Changes to an antibody Fv directed at a HIT zinc finger

The target is a HIT zinc finger from Acidilobales: MSGTCEICHVREARYVCRLCGRRVCEEHFDKEKGLCVICSSSLCELCGVRLAVTYCPVCGRLVCYEDSVQVDNVRRVCRECYAKGLTKPSPENKDAYLSGAVRLAKRLIRVSSTKG

The starting Fv, numbered sequentially along each chain: VH: QVQLVQSGAEVKKPGASVKVSCKASGYTFLSSNLHWVRQAPGQGLEWMGTIIPVFEIANYAQKFQGRVSMTRDTSTSTVYMELSSLRYEDTAVYYCARQLYLGPDDPGRGRGGALAYWGQGTLVTVSS VL: QSVLTQPASVSGSPGQSITISCTGTSSDVGGISSVSWYQQHPGKAPKLMIYEDSNRASGVSSRFSGSKSGNTASLTISGLQAEDEADYYCFSRDDYNRRVFGGGTKLTVL

This is the structural model for those sequences.
């Protein structure tokens, strides 16, 4: 494999992510999961296998479609929160769900930085 | 072999800040969340927060919100915890710990966020 | 503001079994696979013993077992040995993904 890592744009690409197909260097590849670090850090936090499609507005975890339940026109909560009847964010957990939203947004934005 | 090596002991005055480092090796640095946990002398363990290194996003325990900052430097595989406005009760050993990641043979695991690998600890003493 | 309640101390004789409890609410103990247990000897970092309620960490003796019923998690140590004398902590995630440790239990082997 030749070319530079698609995440850092500095080191030689040596691995291919099974989920997104990015060619990445060793420092940006999770060998245990066979994924680039973007995909590996964006997996569903309930199953650990499938890519997250949303975040839970109650607990802030990233969740896949299968491990979430739609609770209104735009929101899905994780199945653990749903099972406990928790379907809406509350003021005391604001930082948790905002962190989840930012994580999902950063996955959609390519990680390319001169800062490293 | 996973290894977390922390910076050395520090003595600080009340009102100062301290920045503790935790250098990771033996695994892909950006693939794992790291946590900070402290322990005051003779006391129990207290969770301070977690950092997601790939995105440099941190979640802090409410007790420390506004006083703690967790950052990382990808070029050195190092995370930092900075605690400001130090008080005497901040005297403690500060640990970094790597969150447990389960392999693909065990889907549905990892929900509890167990802390599998720990640094050696850094004593921070706040004294006038 | 919820805390995990552990007994401050427990004791047992070599060869006996003891159980350390960790009681919380359904939001911090009653969740799915949420509890882990740590052993800490004086001057050392904690060591993961049990994760996700009942799974032993790699290299941990089968004398250690974890269980959970309702809002109480339990660490059971069978065949007590002198080296089991240590502090033990439970750790869990609450419904809002905030992490909390129990207050710790000092195990004395008499």
């Amino acid at each position: 494999m030749s070319g530079t890592c698609e995440i850092c744009h500095v080191r030689e690409a040596r691995y291919v992510c099974r989920l997104c197909g990015r060619r990445v260097c060793e420092e940006h590849f999770d060998k245990e999961k066979g994924l680039c670090v973007i995909c590996s850090s964006s997996l569903c936090e309930l199953c650990g296998v499938r890519l997250a499609v949303t975040y839970c507005p109650v607990c802030g975890r990233l969740v896949c479609y299968e491990d979430s339940v739609q609770v209104d026109n735009v929101r899905r909560v994780c199945r653990e929160c749903y099972a406990k009847g928790l379907t809406k964010p509350s003021p005391e957990n604001k930082d948790a769900y905002l962190s989840g939203a930012v994580r999902l947004a950063k996955r959609l934005i390519r990680v390319s930085s001169t800062k490293g | 072999q996973v290894q977390l090596v922390q910076s050395g002991a520090e003595v600080k005055k009340p009102g100062a800040s301290v920045k503790v480092s935790c250098k990771a090796s033996g695994y892909t640095f950006l693939s794992s969340n790291l946590h900070w946990v402290r322990q005051a002398p003779g006391q129990g363990l207290e969770w301070m927060g977690t950092i997601i290194p790939v995105f440099e996003i941190a979640n802090y325990a409410q007790k420390f919100q506004g006083r703690v900052s967790m950052t990382r430097d990808t070029s050195t595989s190092t995370v930092y915890m900075e605690l400001s406005s130090l008080r005497y009760e901040d005297t403690a050993v500060y640990y970094c710990a790597r969150q447990l990641y389960l392999g693909p043979d065990d889907p549905g695991r990892g929900r509890g966020g167990a802390l599998a690998y720990w640094g050696q600890g850094t004593l921070v003493t706040v004294s006038s | 503001q919820s805390v995990l309640t552990q007994p401050a101390s427990v004791s047992g004789s070599p060869g006996q079994s003891i159980t350390i409890s960790c009681t919380g609410t359904s939001s911090d103990v009653g969740g799915i696979s949420s509890v882990s247990w740590y052993q800490q000897h004086p001057g050392k970092a904690p060591k993961l013993m049990i994760y996700e309620d009942s799974n032993r960490a790699s290299g941990v003796s089968s004398r250690f077992s974890g269980s959970k019923s309702g809002n109480t998690a339990s660490l059971t140590i069978s065949g007590l040995q002198a080296e089991d004398e240590a502090d033990y902590y439970c750790f869990s995630r609450d419904d809002y993904n905030r992490r909390v440790f129990g207050g710790g239990t000092k195990l004395t082997v008499l």

All structures and binding changes here are computed predictions, not measurements.

1. Heavy-chain Arg98→Gly (CDR-H3) is paired with light-chain Tyr96→Phe (CDR-L3). The arginine grazes target Glu32, and the tyrosine rests against target Val58 and Asn93. According to the prediction, this variant binds far worse than the running best, here the starting design. No reliable pose emerges, and neither change can be singled out.

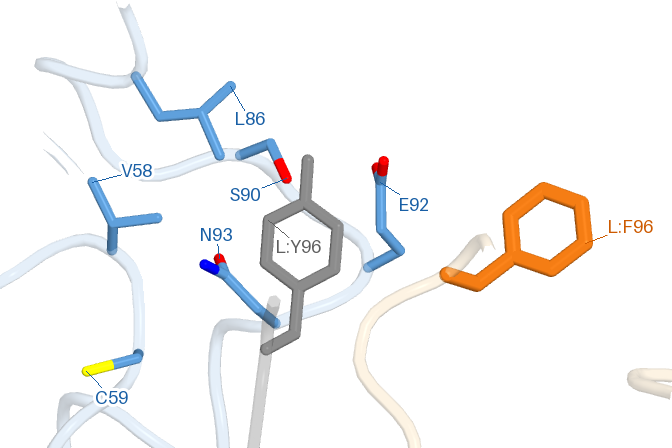
Light-chain Tyr96→Phe, overlaid on the earlier pose near target Val58 and Asn93, with the old side chain gray, the new orange and target residues blue. The close-ups each come from a single predicted structure, whose polar contacts are dashed; only those that persist from model to model count as bonds in the text.

2. Heavy-chain Leu30→Glu (CDR-H1) replaces a leucine lying against Val37 in a target helix. With this change, binding is expected to weaken sharply. The model cannot place the variant with confidence; a carboxylate is probably a poor partner for the nonpolar valine.

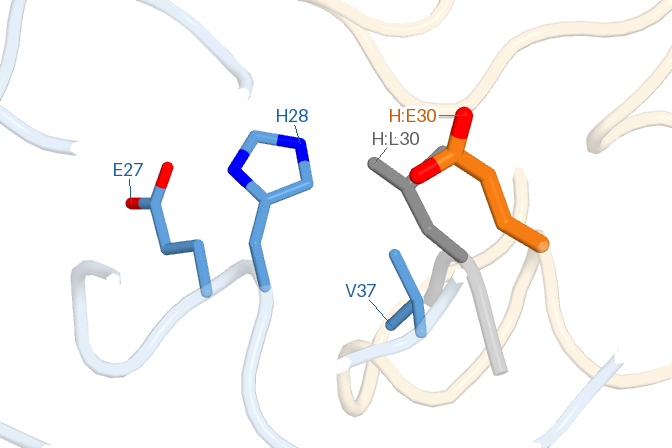
Heavy-chain Leu30→Glu with target Glu27, His28 and Val37.

3. Heavy-chain Phe55→Gln (CDR-H2) replaces a ring that contacts target Ser41, Arg103 and Lys106, at a position also joined to Lys106 by a backbone hydrogen bond. Predicted target engagement falls far below the running best. The pose is uncertain, but glutamine plausibly lacks the broad surface needed to pack against these long basic side chains.

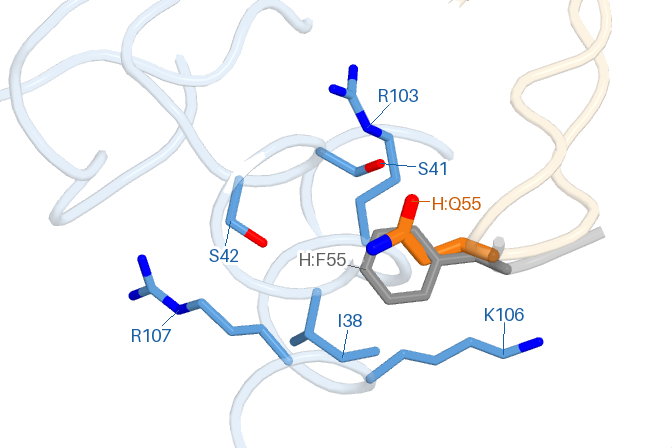
Heavy-chain Phe55→Gln, overlaid on the earlier pose near target Ser41, Arg103 and Lys106.

4. Heavy-chain Ile52→Leu and Val54→Phe (CDR-H2) accompany light-chain Arg93→Tyr (CDR-L3). Ile52 touches target Arg103 and Val54 target Val37, while Arg93 forms a salt bridge with target Glu80 but lies near target Arg61. The variant is predicted to bind better and becomes the running best. In a shifted pose, Leu52 meets target Ser41, Phe54 covers target Val37 and Ile38, and Tyr93 leans on target Arg61. Heavy-chain Ser31 gains hydrogen bonds to target Asp30 and Lys33. Greater nonpolar coverage and relief of charge repulsion may both help, though the changes are not separated.

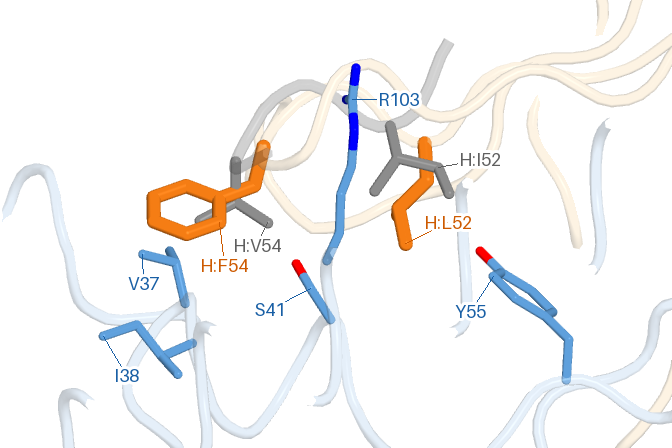
Heavy-chain Val54→Phe and Ile52→Leu with target Val37, Ile38, Ser41 and Arg103.

5. Light-chain Asn97→Trp (CDR-L3) replaces a residue that now contacts target Cys81, Lys84 and Leu86 and hydrogen-bonds to Lys84. If tryptophan is introduced, predicted binding weakens. The indole lies against target Cys59, Arg61 and Glu80 without that bond. Light-chain Tyr93 leaves target Arg61, and light-chain Asp94 loses its backbone bond to target Lys84, suggesting that the bulk displaces neighbours.

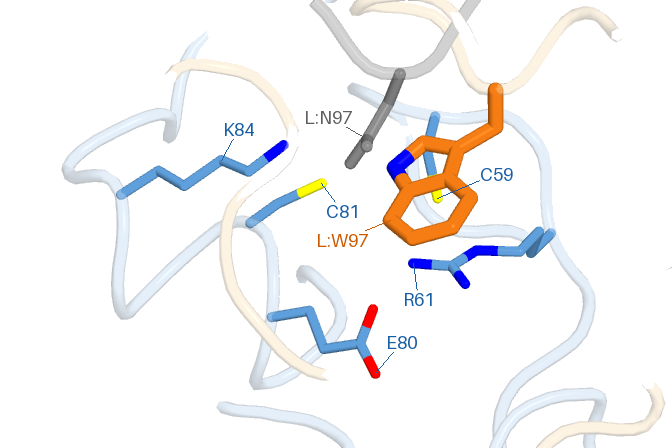
Light-chain Asn97→Trp in the new pose, with target Cys59, Arg61, Glu80 and Lys84.

6. Heavy-chain Ile57→Val (CDR-H2) shortens a side chain touching target Tyr55 and Arg103. Modelled engagement improves, making this the running best. Valine keeps target Tyr55 and exchanges Arg103 for Ala96, while heavy-chain Pro104 leaves target Lys33. The smaller nonpolar group may fit more comfortably, although the contacts offer no clear explanation.

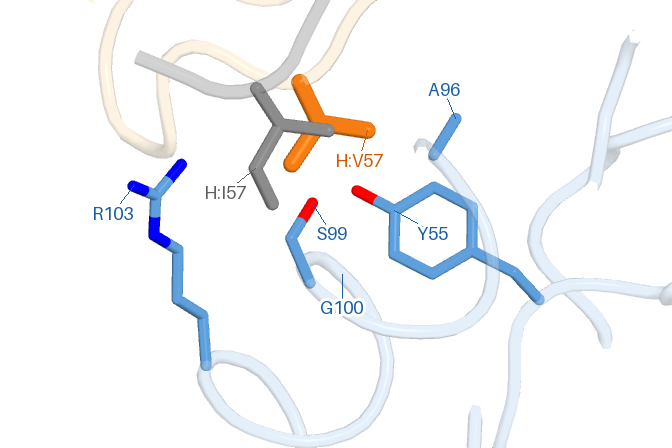
Heavy-chain Ile57→Val with target Tyr55, Ala96 and Arg103.

7. Light-chain Asp95→Ser (CDR-L3) alters a residue that now only brushes target Lys84 and Leu86. The prediction shows about the same binding, and the running best stands. Serine makes equally marginal contact, so the charge seems to contribute little in this pose.

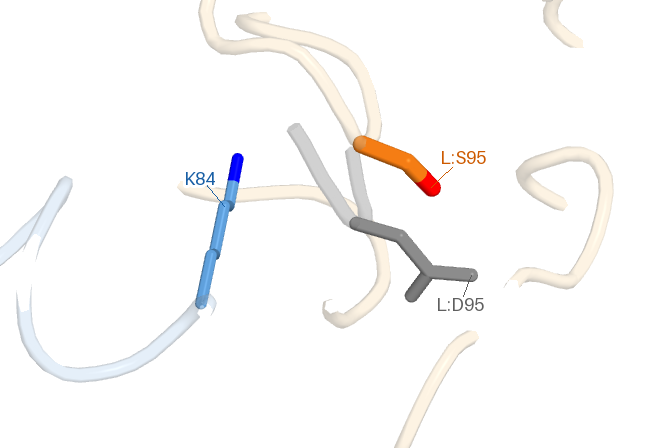
Light-chain Asp95→Ser with target Lys84.

8. Heavy-chain Glu56→Gln (CDR-H2) is combined with light-chain Asp94→Tyr (CDR-L3). Glu56 has no consistent target contact; Asp94 makes a backbone hydrogen bond to target Lys84. With both introduced, binding is expected to weaken greatly. The pose moves, and neither new residue holds the target. Despite new hydrogen bonds to target Ser99 and Arg103, light-chain residues 94 and 97 lose theirs to target Lys84, which may account for the decline.

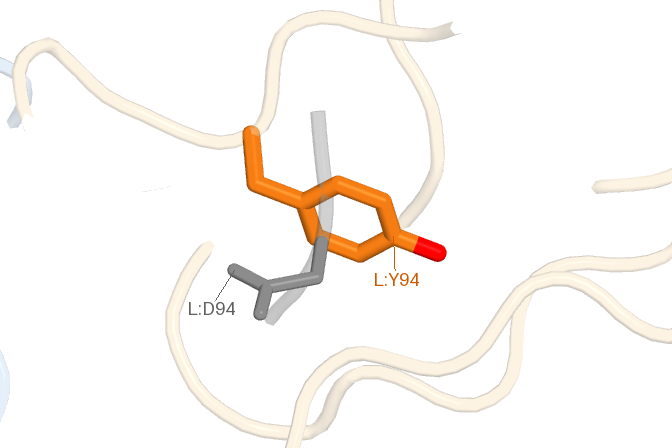
Light-chain Asp94→Tyr in the new pose, with no target residue close enough to draw.

9. Heavy-chain Leu30→Lys puts a positive charge in place of the leucine against target Val37. Computed engagement is greatly reduced. Lysine instead hydrogen-bonds to the backbone of target Glu27, and heavy-chain Ser31 and Leu52 lose their packing on target Val37 and Ser41, respectively. Together with the glutamate variant, this suggests that the position needs a nonpolar side chain.

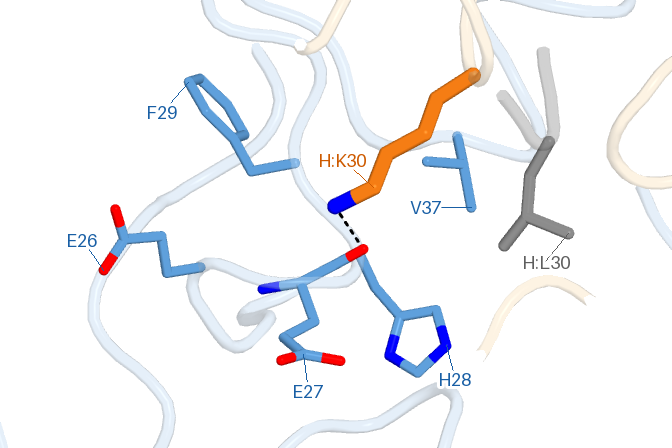
Heavy-chain Leu30→Lys with target Glu27 and Val37.

10. Heavy-chain Asn59→Glu (CDR-H2) replaces a residue in light contact with target Gly60, Asn93 and Ala96. According to the prediction, the variant binds far worse. Glutamate finds no stable partner, the pose shifts, and contacts with target Leu46, Lys84 and Glu92 are lost elsewhere. The local contacts do not explain so large an effect.

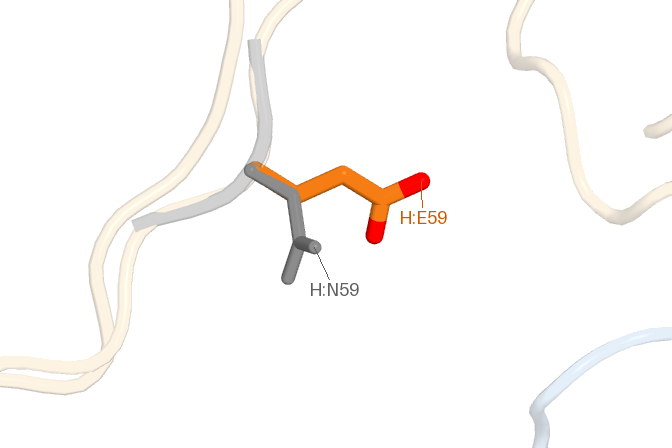
Heavy-chain Asn59→Glu in the new pose, with no target residue within drawing range.

11. Heavy-chain Glu56→Leu and Asn59→His join light-chain Asn97→Leu. Glu56 lacks a regular partner, Asn59 skims target Gly60, Asn93 and Ala96, and Asn97 contacts target Cys81 and hydrogen-bonds to Lys84. Together these changes are predicted to weaken binding substantially. Neither new heavy-chain residue engages steadily. Leu97 packs against target Cys59, Cys81 and Lys84, but its side chain cannot hydrogen-bond, and the bond from light-chain Asp94 also disappears. This echoes the tryptophan variant, though the heavy-chain changes may share responsibility.

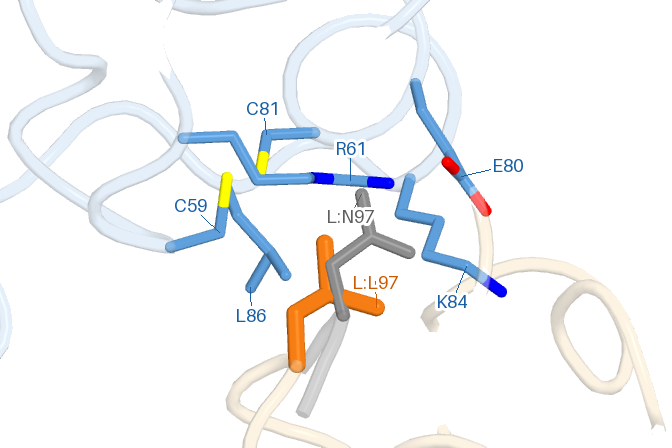
Light-chain Asn97→Leu with target Cys59, Cys81 and Lys84.

12. Light-chain Tyr96→Arg and Asn97→Ser alter adjacent CDR-L3 positions. Tyr96 now scarcely reaches target Leu86, while Asn97 contacts target Cys81 and bonds to Lys84. Predicted engagement improves, and the pair enters the running best. Arg96 remains peripheral; Ser97 touches target Cys59 and preserves the Lys84 hydrogen bond. A small polar residue appears to suit position 97, although either change could supply the gain.

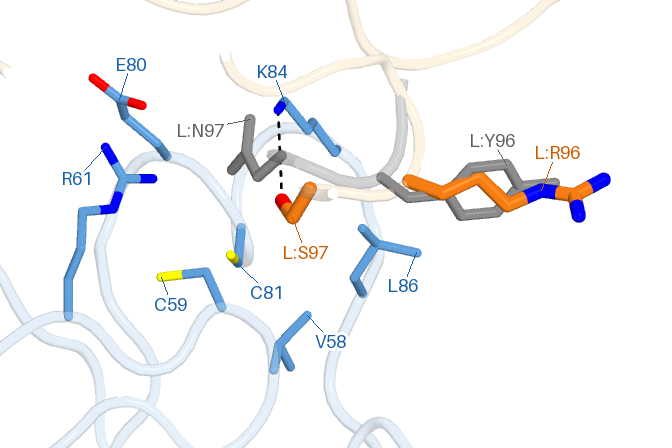
Light-chain Asn97→Ser and Tyr96→Arg with target Cys59, Lys84 and Leu86.

13. Heavy-chain Phe54→Val, Glu56→Asp and Gly113→Trp (the last in CDR-H3) are made together. Phe54 spans target Val37, Ile38 and Ser41, Glu56 grazes target Arg103, and Gly113 has no lasting contact. The variant is predicted to bind worse than the running best. Val54 retains only target Val37, Asp56 has no steady partner, and Trp113 just reaches target Glu45. Heavy-chain Ser31 loses its bond to target Ser40. Reduced coverage of the helix is a plausible cause.

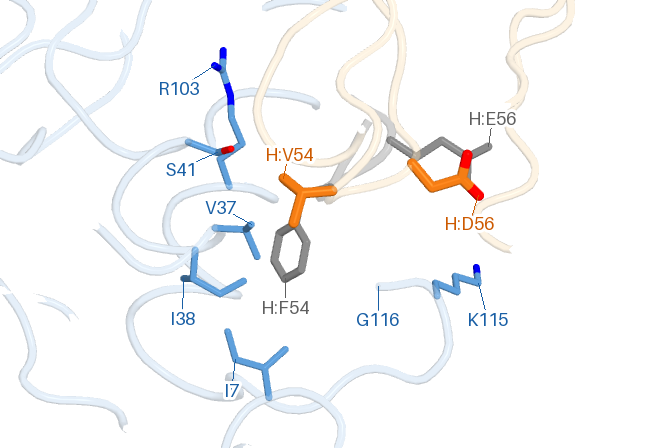
Heavy-chain Phe54→Val and Glu56→Asp with target Val37, Ile38, Ser41 and Arg103.

14. Heavy-chain Thr28→Asn (CDR-H1) and Arg111→Asn (CDR-H3) replace residues resting on target Asp30 and Cys47, respectively. If both are introduced, binding is expected to drop steeply. No dependable pose results, leaving the cause unresolved.

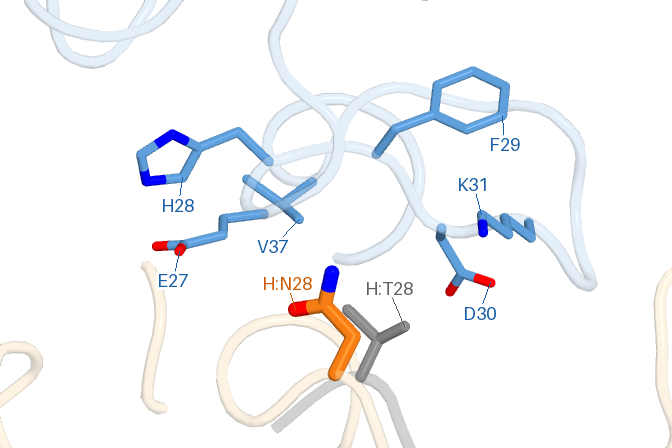
Heavy-chain Thr28→Asn with target Phe29 and Asp30.

15. Heavy-chain Ser31→Val (CDR-H1) removes a hydroxyl from a residue that hydrogen-bonds to target Asp30 and Ser40 and touches Val37 and Ser41. Modelled engagement is comparable to the running best, which keeps serine. Valine packs against target Val37 and Ser40. The serine's bonds and the salt bridge from heavy-chain Arg98 to target Glu32 vanish, perhaps offset by new hydrogen bonds from heavy-chain Asn59, Tyr101 and Leu102.

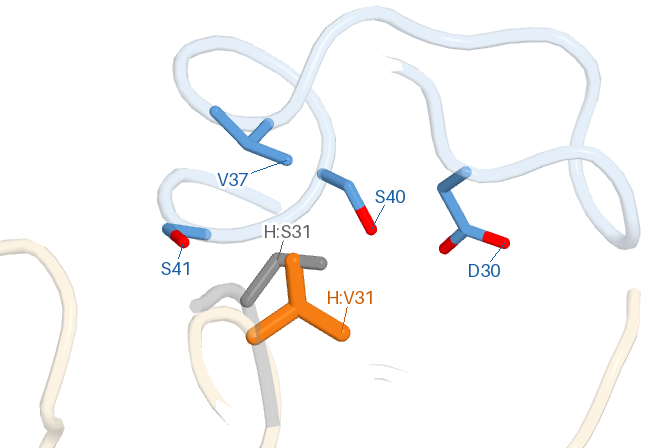
Heavy-chain Ser31→Val with target Asp30, Val37 and Ser40.

16. Heavy-chain Tyr101→Asp and Arg109→Leu both fall in CDR-H3, where the tyrosine lies along target Lys33 and the arginine brushes target Cys47. According to the prediction, this variant binds far worse, and it cannot be confidently positioned. Losing aromatic packing on the lysine may matter, but the changes are not tested separately.

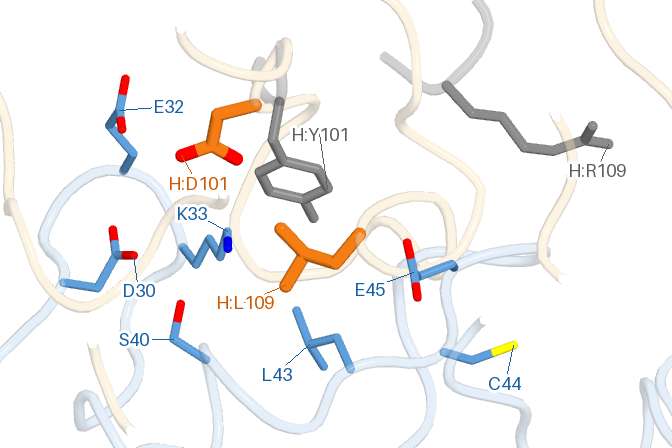
Heavy-chain Tyr101→Asp and Arg109→Leu, overlaid on the earlier pose near target Glu32, Lys33 and Glu45.

17. Heavy-chain Leu52→Ile and Phe54→Val restore two starting residues. Leu52 touches target Ser41, and Phe54 covers target Val37, Ile38 and Ser41. With these reversions, predicted binding weakens. Ile52 moves to target Tyr55, Val54 keeps only target Val37, and heavy-chain Ser31 again loses target Ser40. The pattern resembles variant 13 and points to Phe54, without isolating it.

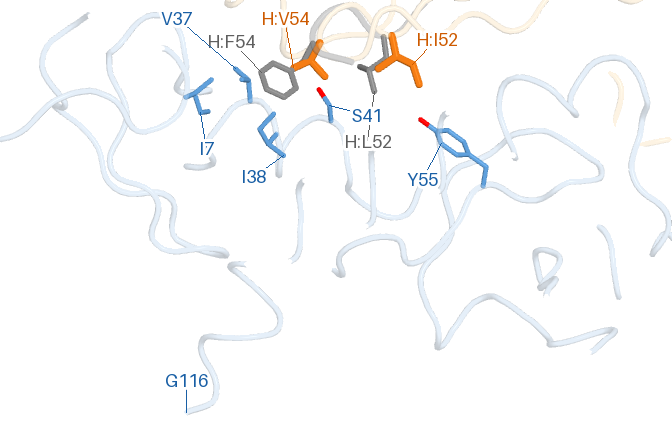
Heavy-chain Phe54→Val and Leu52→Ile with target Val37, Ile38, Ser41 and Tyr55.

Variant 12 is the overall best, carrying heavy-chain Ile52→Leu, Val54→Phe and Ile57→Val with light-chain Arg93→Tyr, Tyr96→Arg and Asn97→Ser. It is predicted to bind far better than the start, with moderate confidence in the interface.

Its sequences: VH: QVQLVQSGAEVKKPGASVKVSCKASGYTFLSSNLHWVRQAPGQGLEWMGTILPFFEVANYAQKFQGRVSMTRDTSTSTVYMELSSLRYEDTAVYYCARQLYLGPDDPGRGRGGALAYWGQGTLVTVSS VL: QSVLTQPASVSGSPGQSITISCTGTSSDVGGISSVSWYQQHPGKAPKLMIYEDSNRASGVSSRFSGSKSGNTASLTISGLQAEDEADYYCFSYDDRSRRVFGGGTKLTVL

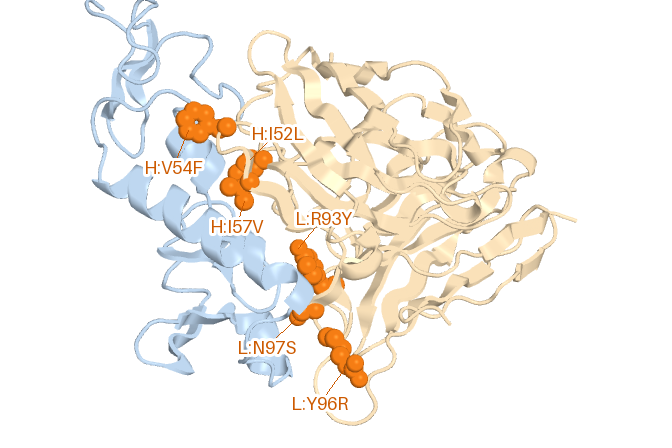
The final complex, with the target pale blue, the binder pale orange and side chains differing from the start as orange spheres.

The predictions favor nonpolar coverage of the target helix bearing Val37, Ile38 and Ser41, supplied by heavy-chain Leu30, Leu52, Phe54 and Phe55, with Phe55 also reaching target Arg103 and Arg107. They prefer valine to isoleucine at heavy-chain 57, beside target Tyr55, and tolerate serine or valine at heavy-chain 31. On the light chain, they favor hydrogen bonds to target Lys84, including those from the Asp94 backbone and a small polar residue at 97, and more tentatively Tyr93 against target Arg61. Heavy-chain Arg98 and Tyr101, facing target Glu32 and Lys33, seem worth keeping, though neither is changed alone. The predictions disfavor either charge at heavy-chain 30, glutamine at 55, glutamate at 59, and bulky nonpolar residues at light-chain 97.